# Substitutions in a nanobody against a yeast thioredoxin-like protein

The starting design was a 115-residue nanobody with no reliably predicted position on its target, a thioredoxin-like fold domain-containing protein from Saccharomycetales. All structures and outcomes here were computed, so the verdicts describe modelled interfaces and were never checked by experiment.

Target sequence: MVSPKYAKSHILKIGNPTNPISVQLYLDYACPFSAKIFKKIDTELIPKLESKHRDAIQFEFLNVIQPWHPTSAIIHEVAIGYAKVYPENFWKYSAVLFDNTPNFYDVPMYDLSRKEITQKLINLAVDKLGADEAKLWEVLKIHEDNSGTDVTKDLKYFTRYHRTTGVHVTPTVFVDGIVVPNLESSTPVDKMVEILETFL

Starting nanobody: EVQLVESGGGLVQTGDSLRLSCAASGSISGLKYMAWFRQAPGKQRELVARVRGDGSTGYADFAKVRFTISRDTAKQTVYLQMSSLRPEDTAVYYCAVVVRWGPYWGQGTQVTVSS

The predicted pose of the binder on its target:
Amino acid sequence: MVSPKYAKSHILKIGNPTNPISVQLYLDYACPFSAKIFKKIDTELIPKLESKHRDAIQFEFLNVIQPWHPTSAIIHEVAIGYAKVYPENFWKYSAVLFDNTPNFYDVPMYDLSRKEITQKLINLAVDKLGADEAKLWEVLKIHEDNSGTDVTKDLKYFTRYHRTTGVHVTPTVFVDGIVVPNLESSTPVDKMVEILETFL
Amino acid sequence: EVQLVESGGGLVQTGDSLRLSCAASGSISGLKYMAWFRQAPGKQRELVARVRGDGSTGYADFAKVRFTISRDTAKQTVYLQMSSLRPEDTAVYYCAVVVRWGPYWGQGTQVTVSS
Repeated sequence: MVSPKYAKSHILKIGNPTNPISVQLYLDYACPFSAKIFKKIDTELIPKLESKHRDAIQFEFLNVIQPWHPTSAIIHEVAIGYAKVYPENFWKYSAVLFDNTPNFYDVPMYDLSRKEITQKLINLAVDKLGADEAKLWEVLKIHEDNSGTDVTKDLKYFTRYHRTTGVHVTPTVFVDGIVVPNLESSTPVDKMVEILETFL
Repeated sequence: EVQLVESGGGLVQTGDSLRLSCAASGSISGLKYMAWFRQAPGKQRELVARVRGDGSTGYADFAKVRFTISRDTAKQTVYLQMSSLRPEDTAVYYCAVVVRWGPYWGQGTQVTVSS
């Protein structure tokens, strides 16, 4: 389970559970298959679970930065920065980011600086979710002493988390710390429900 | 710390039955469920069946008809009764005790079903 520090932003509870099964989603915003499974979970699976299995399930978002997606680190930094300012909207911002994944592929980003890419990601939060640009820049500004941003320690936390777990492929789904390979981007929603029901 | 010891595996023929046992030693705090998983050669580990503290059970589709999970709370032991075994049931079967922090695993017991 993620640290309590990230519970408001990175844990989505279905209903008001007391001892839920924990569905852990290891996702990279720059991965097309991560986008596919997240959209299916967010728009189809979660509504079904709210109707069928209230108070039994929670989801955890586990940030994975794949280094062969050079922009990925910046995307996750801004997303976690957003979570620090607007923790209860982190899932909504993640949905916005996954809808825009192709805009952050190598070719569109090749000639942009780190600051320009950060600004584009902040602009998405402003335009889609009404975020305060100045508040986001406050946590995303670079420190003069080469220590990164206010988000750098959080990036280190999530990177250590998936490396210690042994997750190197996205998307990867765990239930209660056990990998569930049949929960993948191509899995039909009704089958996802059936798989989760075996753990309930 | 919890230690798990599986027993009851072996070589059997198609149509046979086997009963697997798993004894847990040590204090179990925060139990979610006890379970059986299996791993066939070249495949990932998959859930077979689980039993919660309240006795409720759950089964993977392939196990729903042919396998029965049960437990003896006093002995901290979980059982898997397997019937009508098929060659495709050949795997290492692992016992798990799943708590809030994740699973404890046994060493596994081999089940081999010949034609």

Residues are numbered sequentially along each chain, without an antibody numbering scheme. Each mutant was made from, and compared with, the working design, meaning the best design up to that point.

Mutant 1. Y33L+R50F ranked lower than the starting design. It replaced an aromatic residue in CDR1, the first of the nanobody's three variable loops, with an aliphatic one, and a positive charge in CDR2 with a hydrophobic ring. Neither design had a dependable placement, so contacts could not explain the difference.

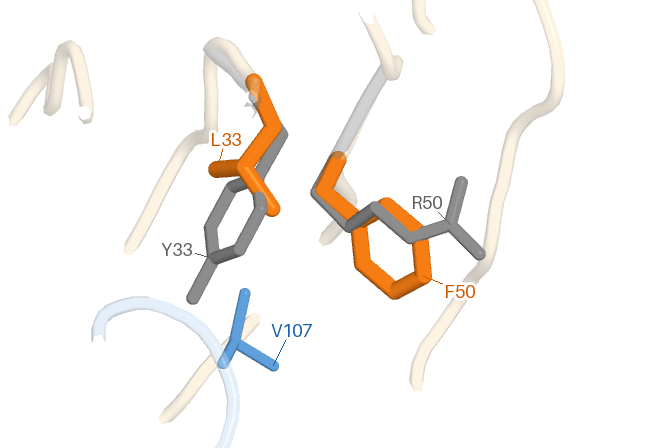
Y33L+R50F near target Val107, with the old binder laid onto the new pose, old side chains in gray, new ones in orange and target residues in blue. These views use one predicted model apiece and draw its polar contacts as dashes; a bond that most other predictions lack is treated as absent in the text.

Mutant 2. R50W was predicted to be harmful. Tryptophan kept a large side chain at this CDR2 position but gave up arginine's charge and most of its hydrogen-bond donors. The pose remained uncertain, leaving it unclear which property mattered.

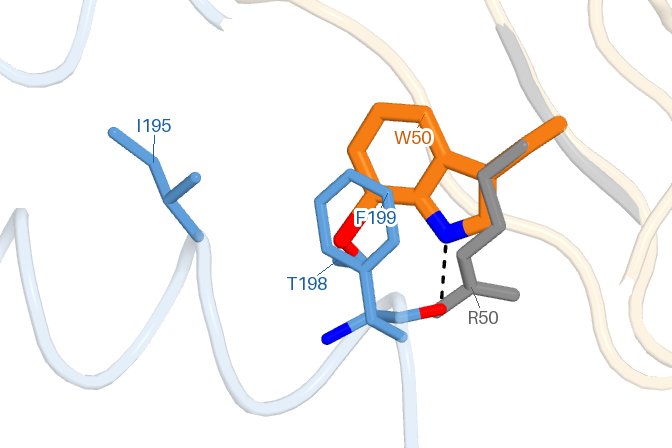
R50W beside target Ile195, Thr198 and Phe199, with the old binder overlaid on the new pose.

Mutant 3. With P103D, the design ranked lower. Aspartate relaxed proline's constraint on the CDR3 backbone and added a negative charge, but there were no trustworthy contacts against which to judge either effect.

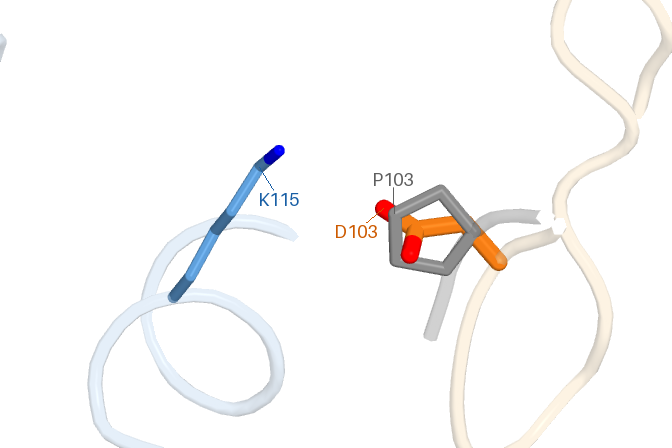
P103D and target Lys115, with the old binder overlaid on the new pose.

Mutant 4. The pair K32N+R50H was predicted to be harmful. Long, positive side chains in CDR1 and CDR2 became shorter and largely neutral. The nanobody still had no settled site, and the cost could not be divided between the substitutions.

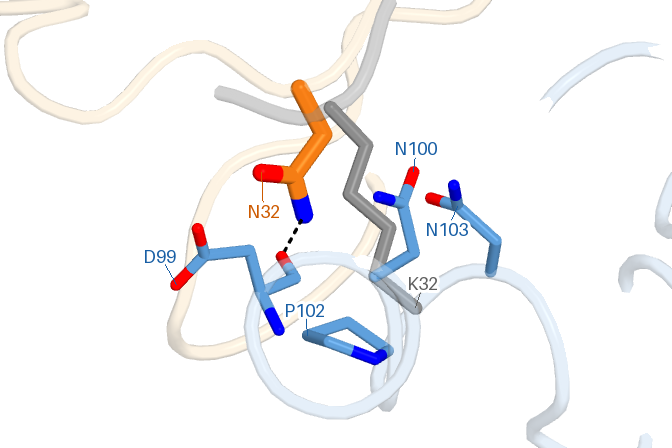
K32N near target Asp99, Asn100, Pro102 and Asn103, with the old binder overlaid on the new pose.

Mutant 5. R52Y ranked lower than the working design. This exchanged another CDR2 arginine for a neutral aromatic residue. Tyrosine is common in antibody interfaces, but here it brought no credible pose, and the reason for the drop stayed unknown.

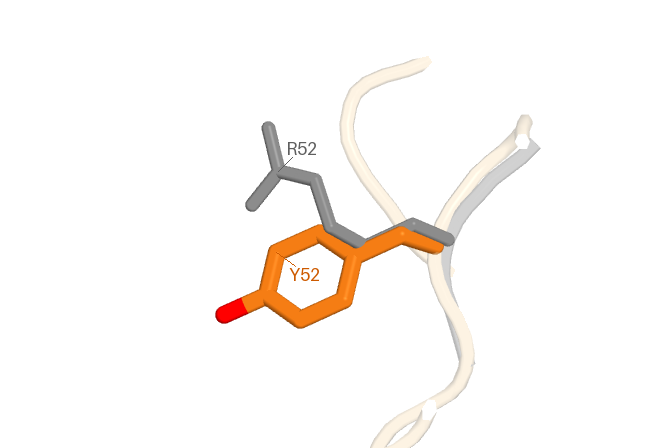
R52Y, with the old binder overlaid on the new pose and no target residue near enough to draw.

Mutant 6. Combining Y33N+R52I gave a lower-ranking design. CDR1 lost a ring in favor of a small amide, while CDR2 lost a charge in favor of a branched hydrocarbon. Placement was too uncertain before and after to implicate either change.

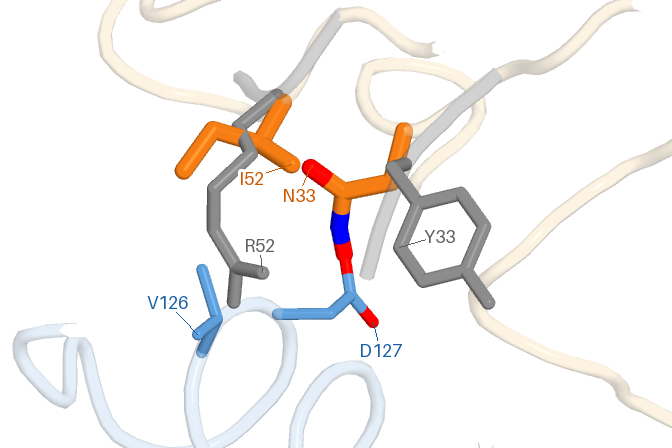
Y33N+R52I with target Val126 and Asp127, the old binder superimposed on the new pose.

Mutant 7. Y33S was predicted to be harmful. Serine retained a hydroxyl group but removed the ring. No reliable contacts emerged, though the result suggested that simply shrinking this CDR1 side chain was of no use.

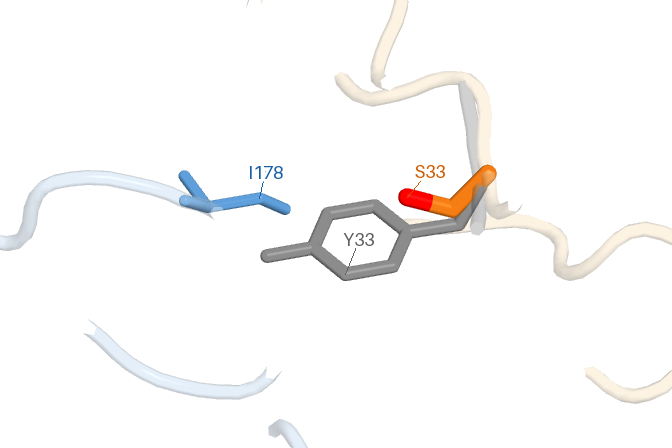
Y33S beside target Ile178, the old binder superimposed on the new pose.

Mutant 8. The W101P mutant ranked lower. Proline removed a large aromatic surface from CDR3 and restricted the loop's backbone. Either might have been costly, and without a well-defined complex the two could not be told apart.

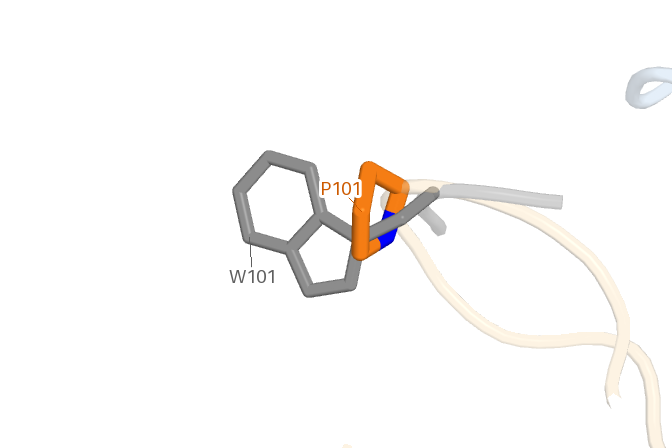
W101P, with no target residue close enough to be shown.

Mutant 9. K32H+R52K was predicted to be harmful. Lysine preserved the positive charge in CDR2, whereas histidine largely removed one from CDR1. Once again the pose was too doubtful to offer an explanation, and the starting nanobody remained the working design.

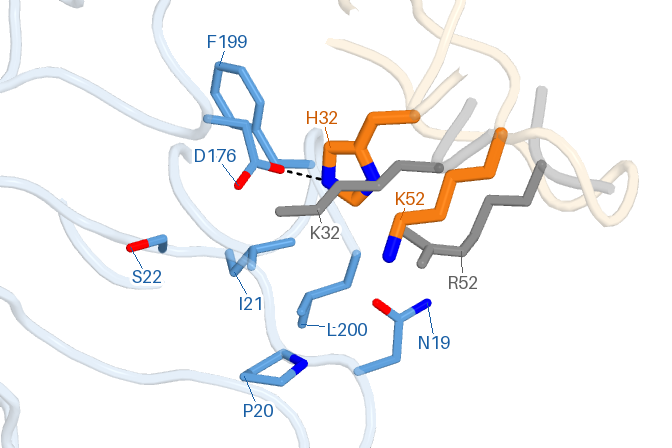
K32H+R52K with target Asn19, Pro20, Ile21, Ser22, Asp176, Phe199 and Leu200.

Mutant 10. Y33M+Y59T ranked far higher and became the working design. Where Tyr33 and Tyr59 had no assignable contacts, the nanobody now took up a well-defined position against a target loop and the C-terminal helix. Its Met33, in CDR1, nestled against target Ile178 and Phe199, while its Thr59, in CDR2, only grazed target Thr198. A flexible, nonpolar methionine plausibly fitted this hydrophobic patch better than the rigid tyrosine or the polar serine and asparagine. Leucine is also nonpolar, but it is branched and had been tried only alongside the loss of the binder's Arg50. Neither new substitution was tested alone, however, and removing the bulky Tyr59 may also have mattered, so the gain belonged to the pair.

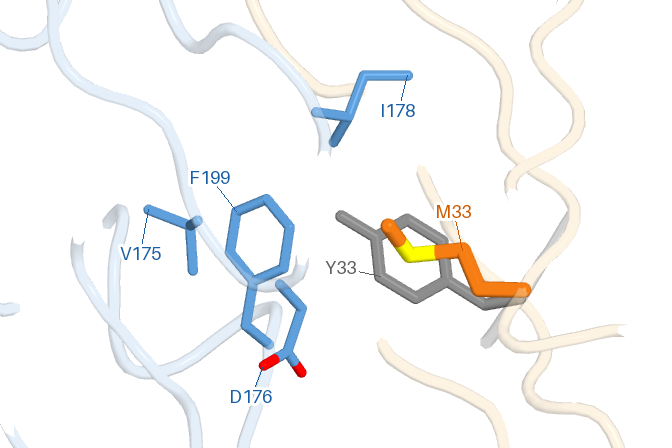
Y33M among target Val175, Asp176, Ile178 and Phe199, the old binder superimposed on the new pose.

Mutant 11. R50P+R52E was predicted to be very harmful. In the working design, the binder's Arg50 hydrogen-bonded to the backbone of target Thr198, Phe199 and Leu200 and lay against Phe199. The binder's Arg52 also bonded to the backbone of target Phe199. The mutant lost its defined pose altogether. The end of a helix exposes carbonyl oxygens that suit positively charged donors, and neither proline nor glutamate could serve as one. That was a likely cause, although proline may also have distorted CDR2.

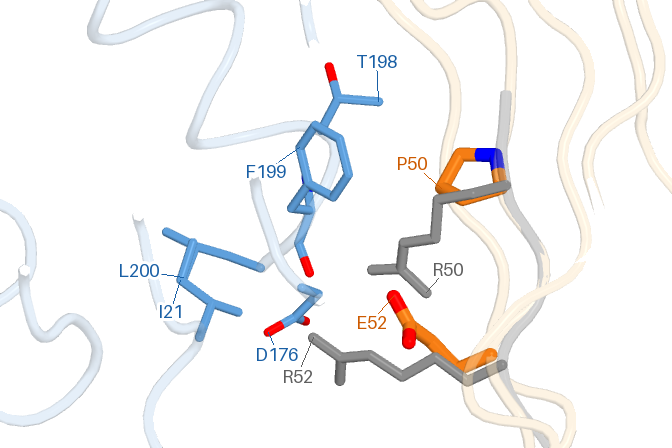
R50P+R52E laid onto the earlier design's pose, with target Ile21, Asp176, Thr198, Phe199 and Leu200.

Mutant 12. With K32N+R52M, the design ranked far lower. The binder's Lys32 had made no lasting contact, while its Arg52 had donated a hydrogen bond to the backbone of target Phe199, which a methionine side chain could not do. The mutant could no longer be placed reliably. The missing bond was one possible reason, but two positive charges had also been removed at once.

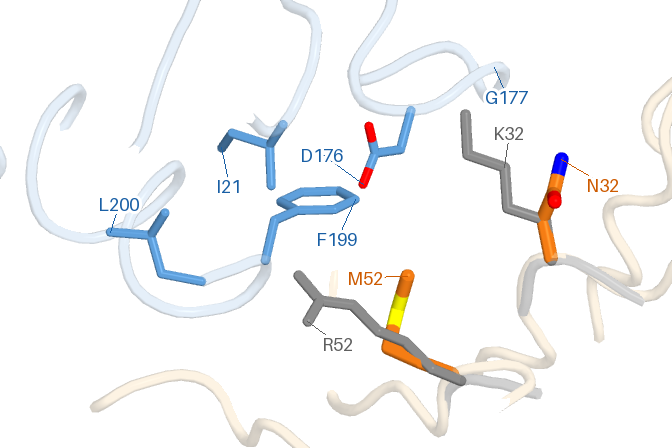
K32N+R52M laid onto the earlier design's pose, with target Ile21, Asp176, Gly177, Phe199 and Leu200.

Mutant 13. K32R was predicted to be strongly harmful. The lysine had no persistent partner on the target and arginine kept its charge, yet the pose became unreliable. The contacts did not account for this. Perhaps CDR1 depended on lysine's particular shape, which would be consistent with the lower ranks of the mutants carrying asparagine or histidine there.

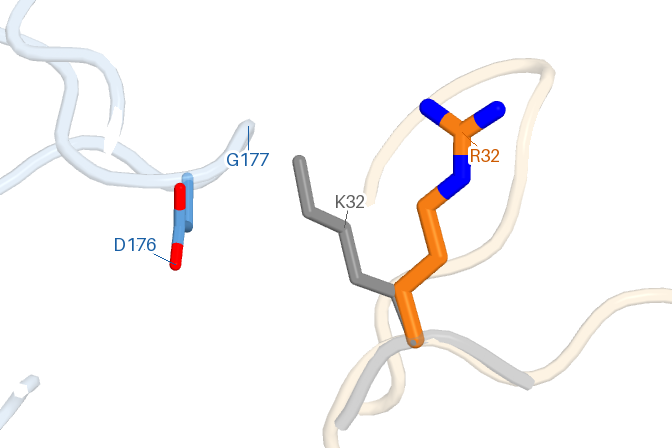
K32R laid onto the earlier design's pose, beside target Asp176 and Gly177.

Mutant 14. S56V+P103S was predicted to be helpful, and both substitutions were carried forward. Position 56 in CDR2 made no consistent contact as either serine or valine. In CDR3, Pro103 had rested against target Ile178, whereas Ser103 merely brushed target Gly177 and Ile178. The binder's Arg52 also lost its hydrogen bond to target Phe199. These thinner contacts did not explain the gain. A neutral serine may have suited the loop better than the earlier aspartate, but that mutant had a different background, and the valine could equally have been responsible.

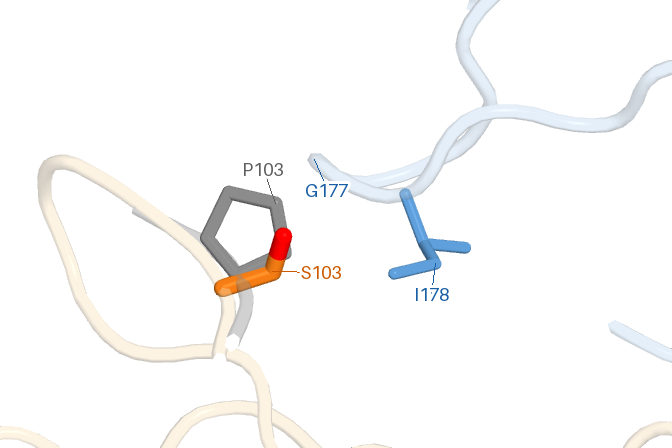
P103S beside target Gly177 and Ile178.

Mutant 15. R50E ranked far lower than the working design. The binder's Arg50 had still been bonded to the backbone of target Thr198, Phe199 and Leu200 and pressed against Phe199. With glutamate, no dependable pose survived. This single substitution isolated the position, and suggested that the oxygen-rich end of the target chain needed a long, positive hydrogen-bond donor. Phenylalanine, tryptophan, histidine and proline all fell short of that description too, and each had appeared in a lower-ranking mutant.

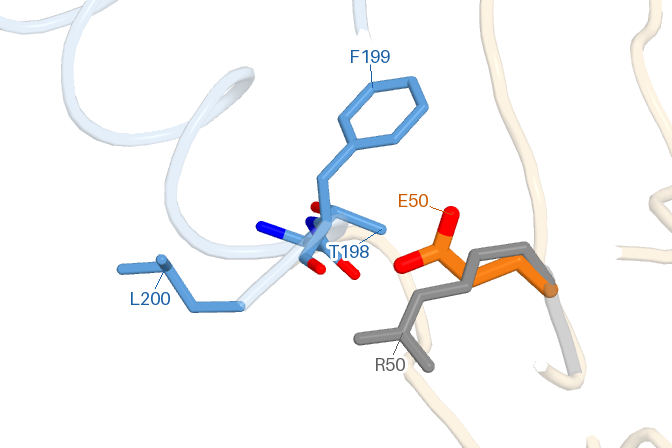
R50E laid onto the earlier design's pose, next to target Thr198, Phe199 and Leu200.

Mutant 16. W101S ranked higher and was kept in the working design. Neither tryptophan nor serine held a stable contact with the target, so the interface offered no direct explanation. A small polar residue may have spared CDR3 an unused hydrophobic ring. Proline had removed the same ring and ranked lower, but it also constrained the backbone and was tried in the starting design.

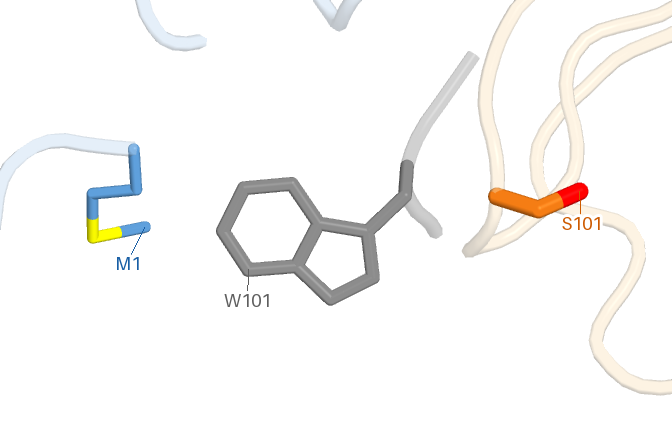
W101S with target Met1.

Mutant 17. The combination R52H+G58F was predicted to be very harmful. By this stage the binder's Arg52 had no regular target contact, and its Gly58, also in CDR2, only skimmed target Thr198. After the change, the nanobody had no clear placement. A phenyl ring may have been too large where glycine approached the helix, but every other mutant that replaced Arg52 had also ranked lower, so neither substitution could be singled out.

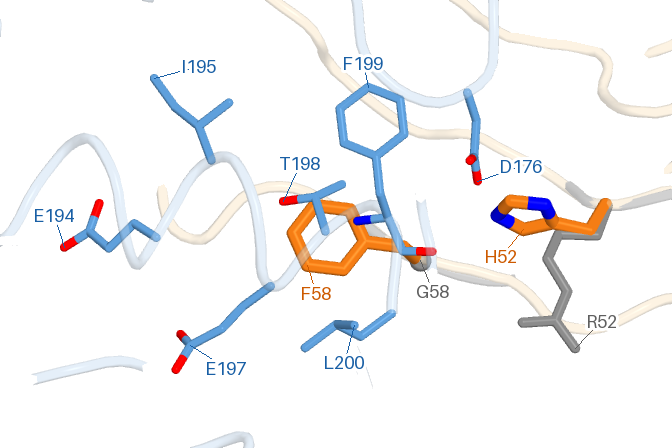
R52H+G58F laid onto the earlier design's pose, with target Asp176, Glu194, Ile195, Glu197, Thr198, Phe199 and Leu200.

The best design overall was mutant 16, which carried Y33M+S56V+Y59T+W101S+P103S. It ranked far higher than the starting nanobody, and its interface was predicted with confidence.

Final nanobody: EVQLVESGGGLVQTGDSLRLSCAASGSISGLKMMAWFRQAPGKQRELVARVRGDGVTGTADFAKVRFTISRDTAKQTVYLQMSSLRPEDTAVYYCAVVVRSGSYWGQGTQVTVSS

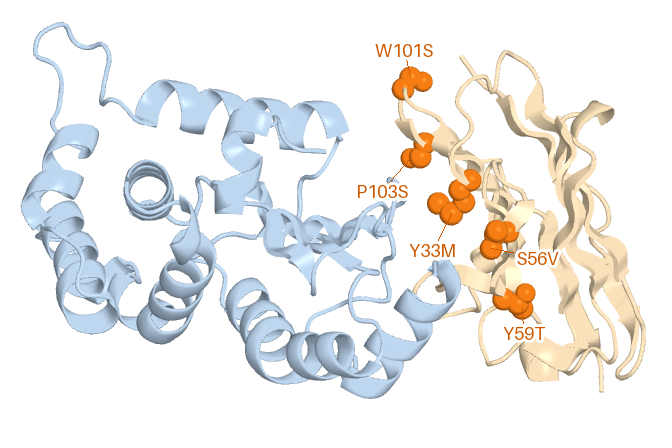
The whole final complex, with the target in pale blue, the binder in pale orange and the side chains that differ from the start as orange spheres.

Taken together, the predictions favored a binder that covered target Ile178 and Phe199 with nonpolar side chains. The binder's flexible Met33 reached both, along with target Asp176. Its Phe37, Val98 and Trp105 gathered around target Ile178, with Val98 also meeting target Gly177, and its Leu47 lay against target Thr198 and Phe199. The binder's Gln44 and Arg45 extended the interface to target Pro181, and Gln44 to target Asn182 as well. Apart from Met33 and Val98, these were all framework residues, whose roles were seen in the model but never tested by substitution.

At the target's C-terminus, the predictions favored arginine at binder position 50, donating hydrogen bonds to the backbone of target Thr198, Phe199 and Leu200. Elsewhere on the binder they preferred serine to tryptophan at position 101, while Val56, Thr59 and Ser103 were supported only as members of pairs. One possible repulsion, between binder Asp61 and target Glu194, went unexplored.

The clearest things to avoid in the binder, by these predictions, were an acidic residue at position 50 and arginine in place of Lys32. Mutants with any other replacement of Arg50, Lys32 or Arg52, a small polar residue at 33, phenylalanine at 58, proline at 101 or aspartate at 103 also ranked lower, though often with a second substitution present. The predictions thus favored keeping Lys32 and Arg52, even though neither held a steady contact in the final interface.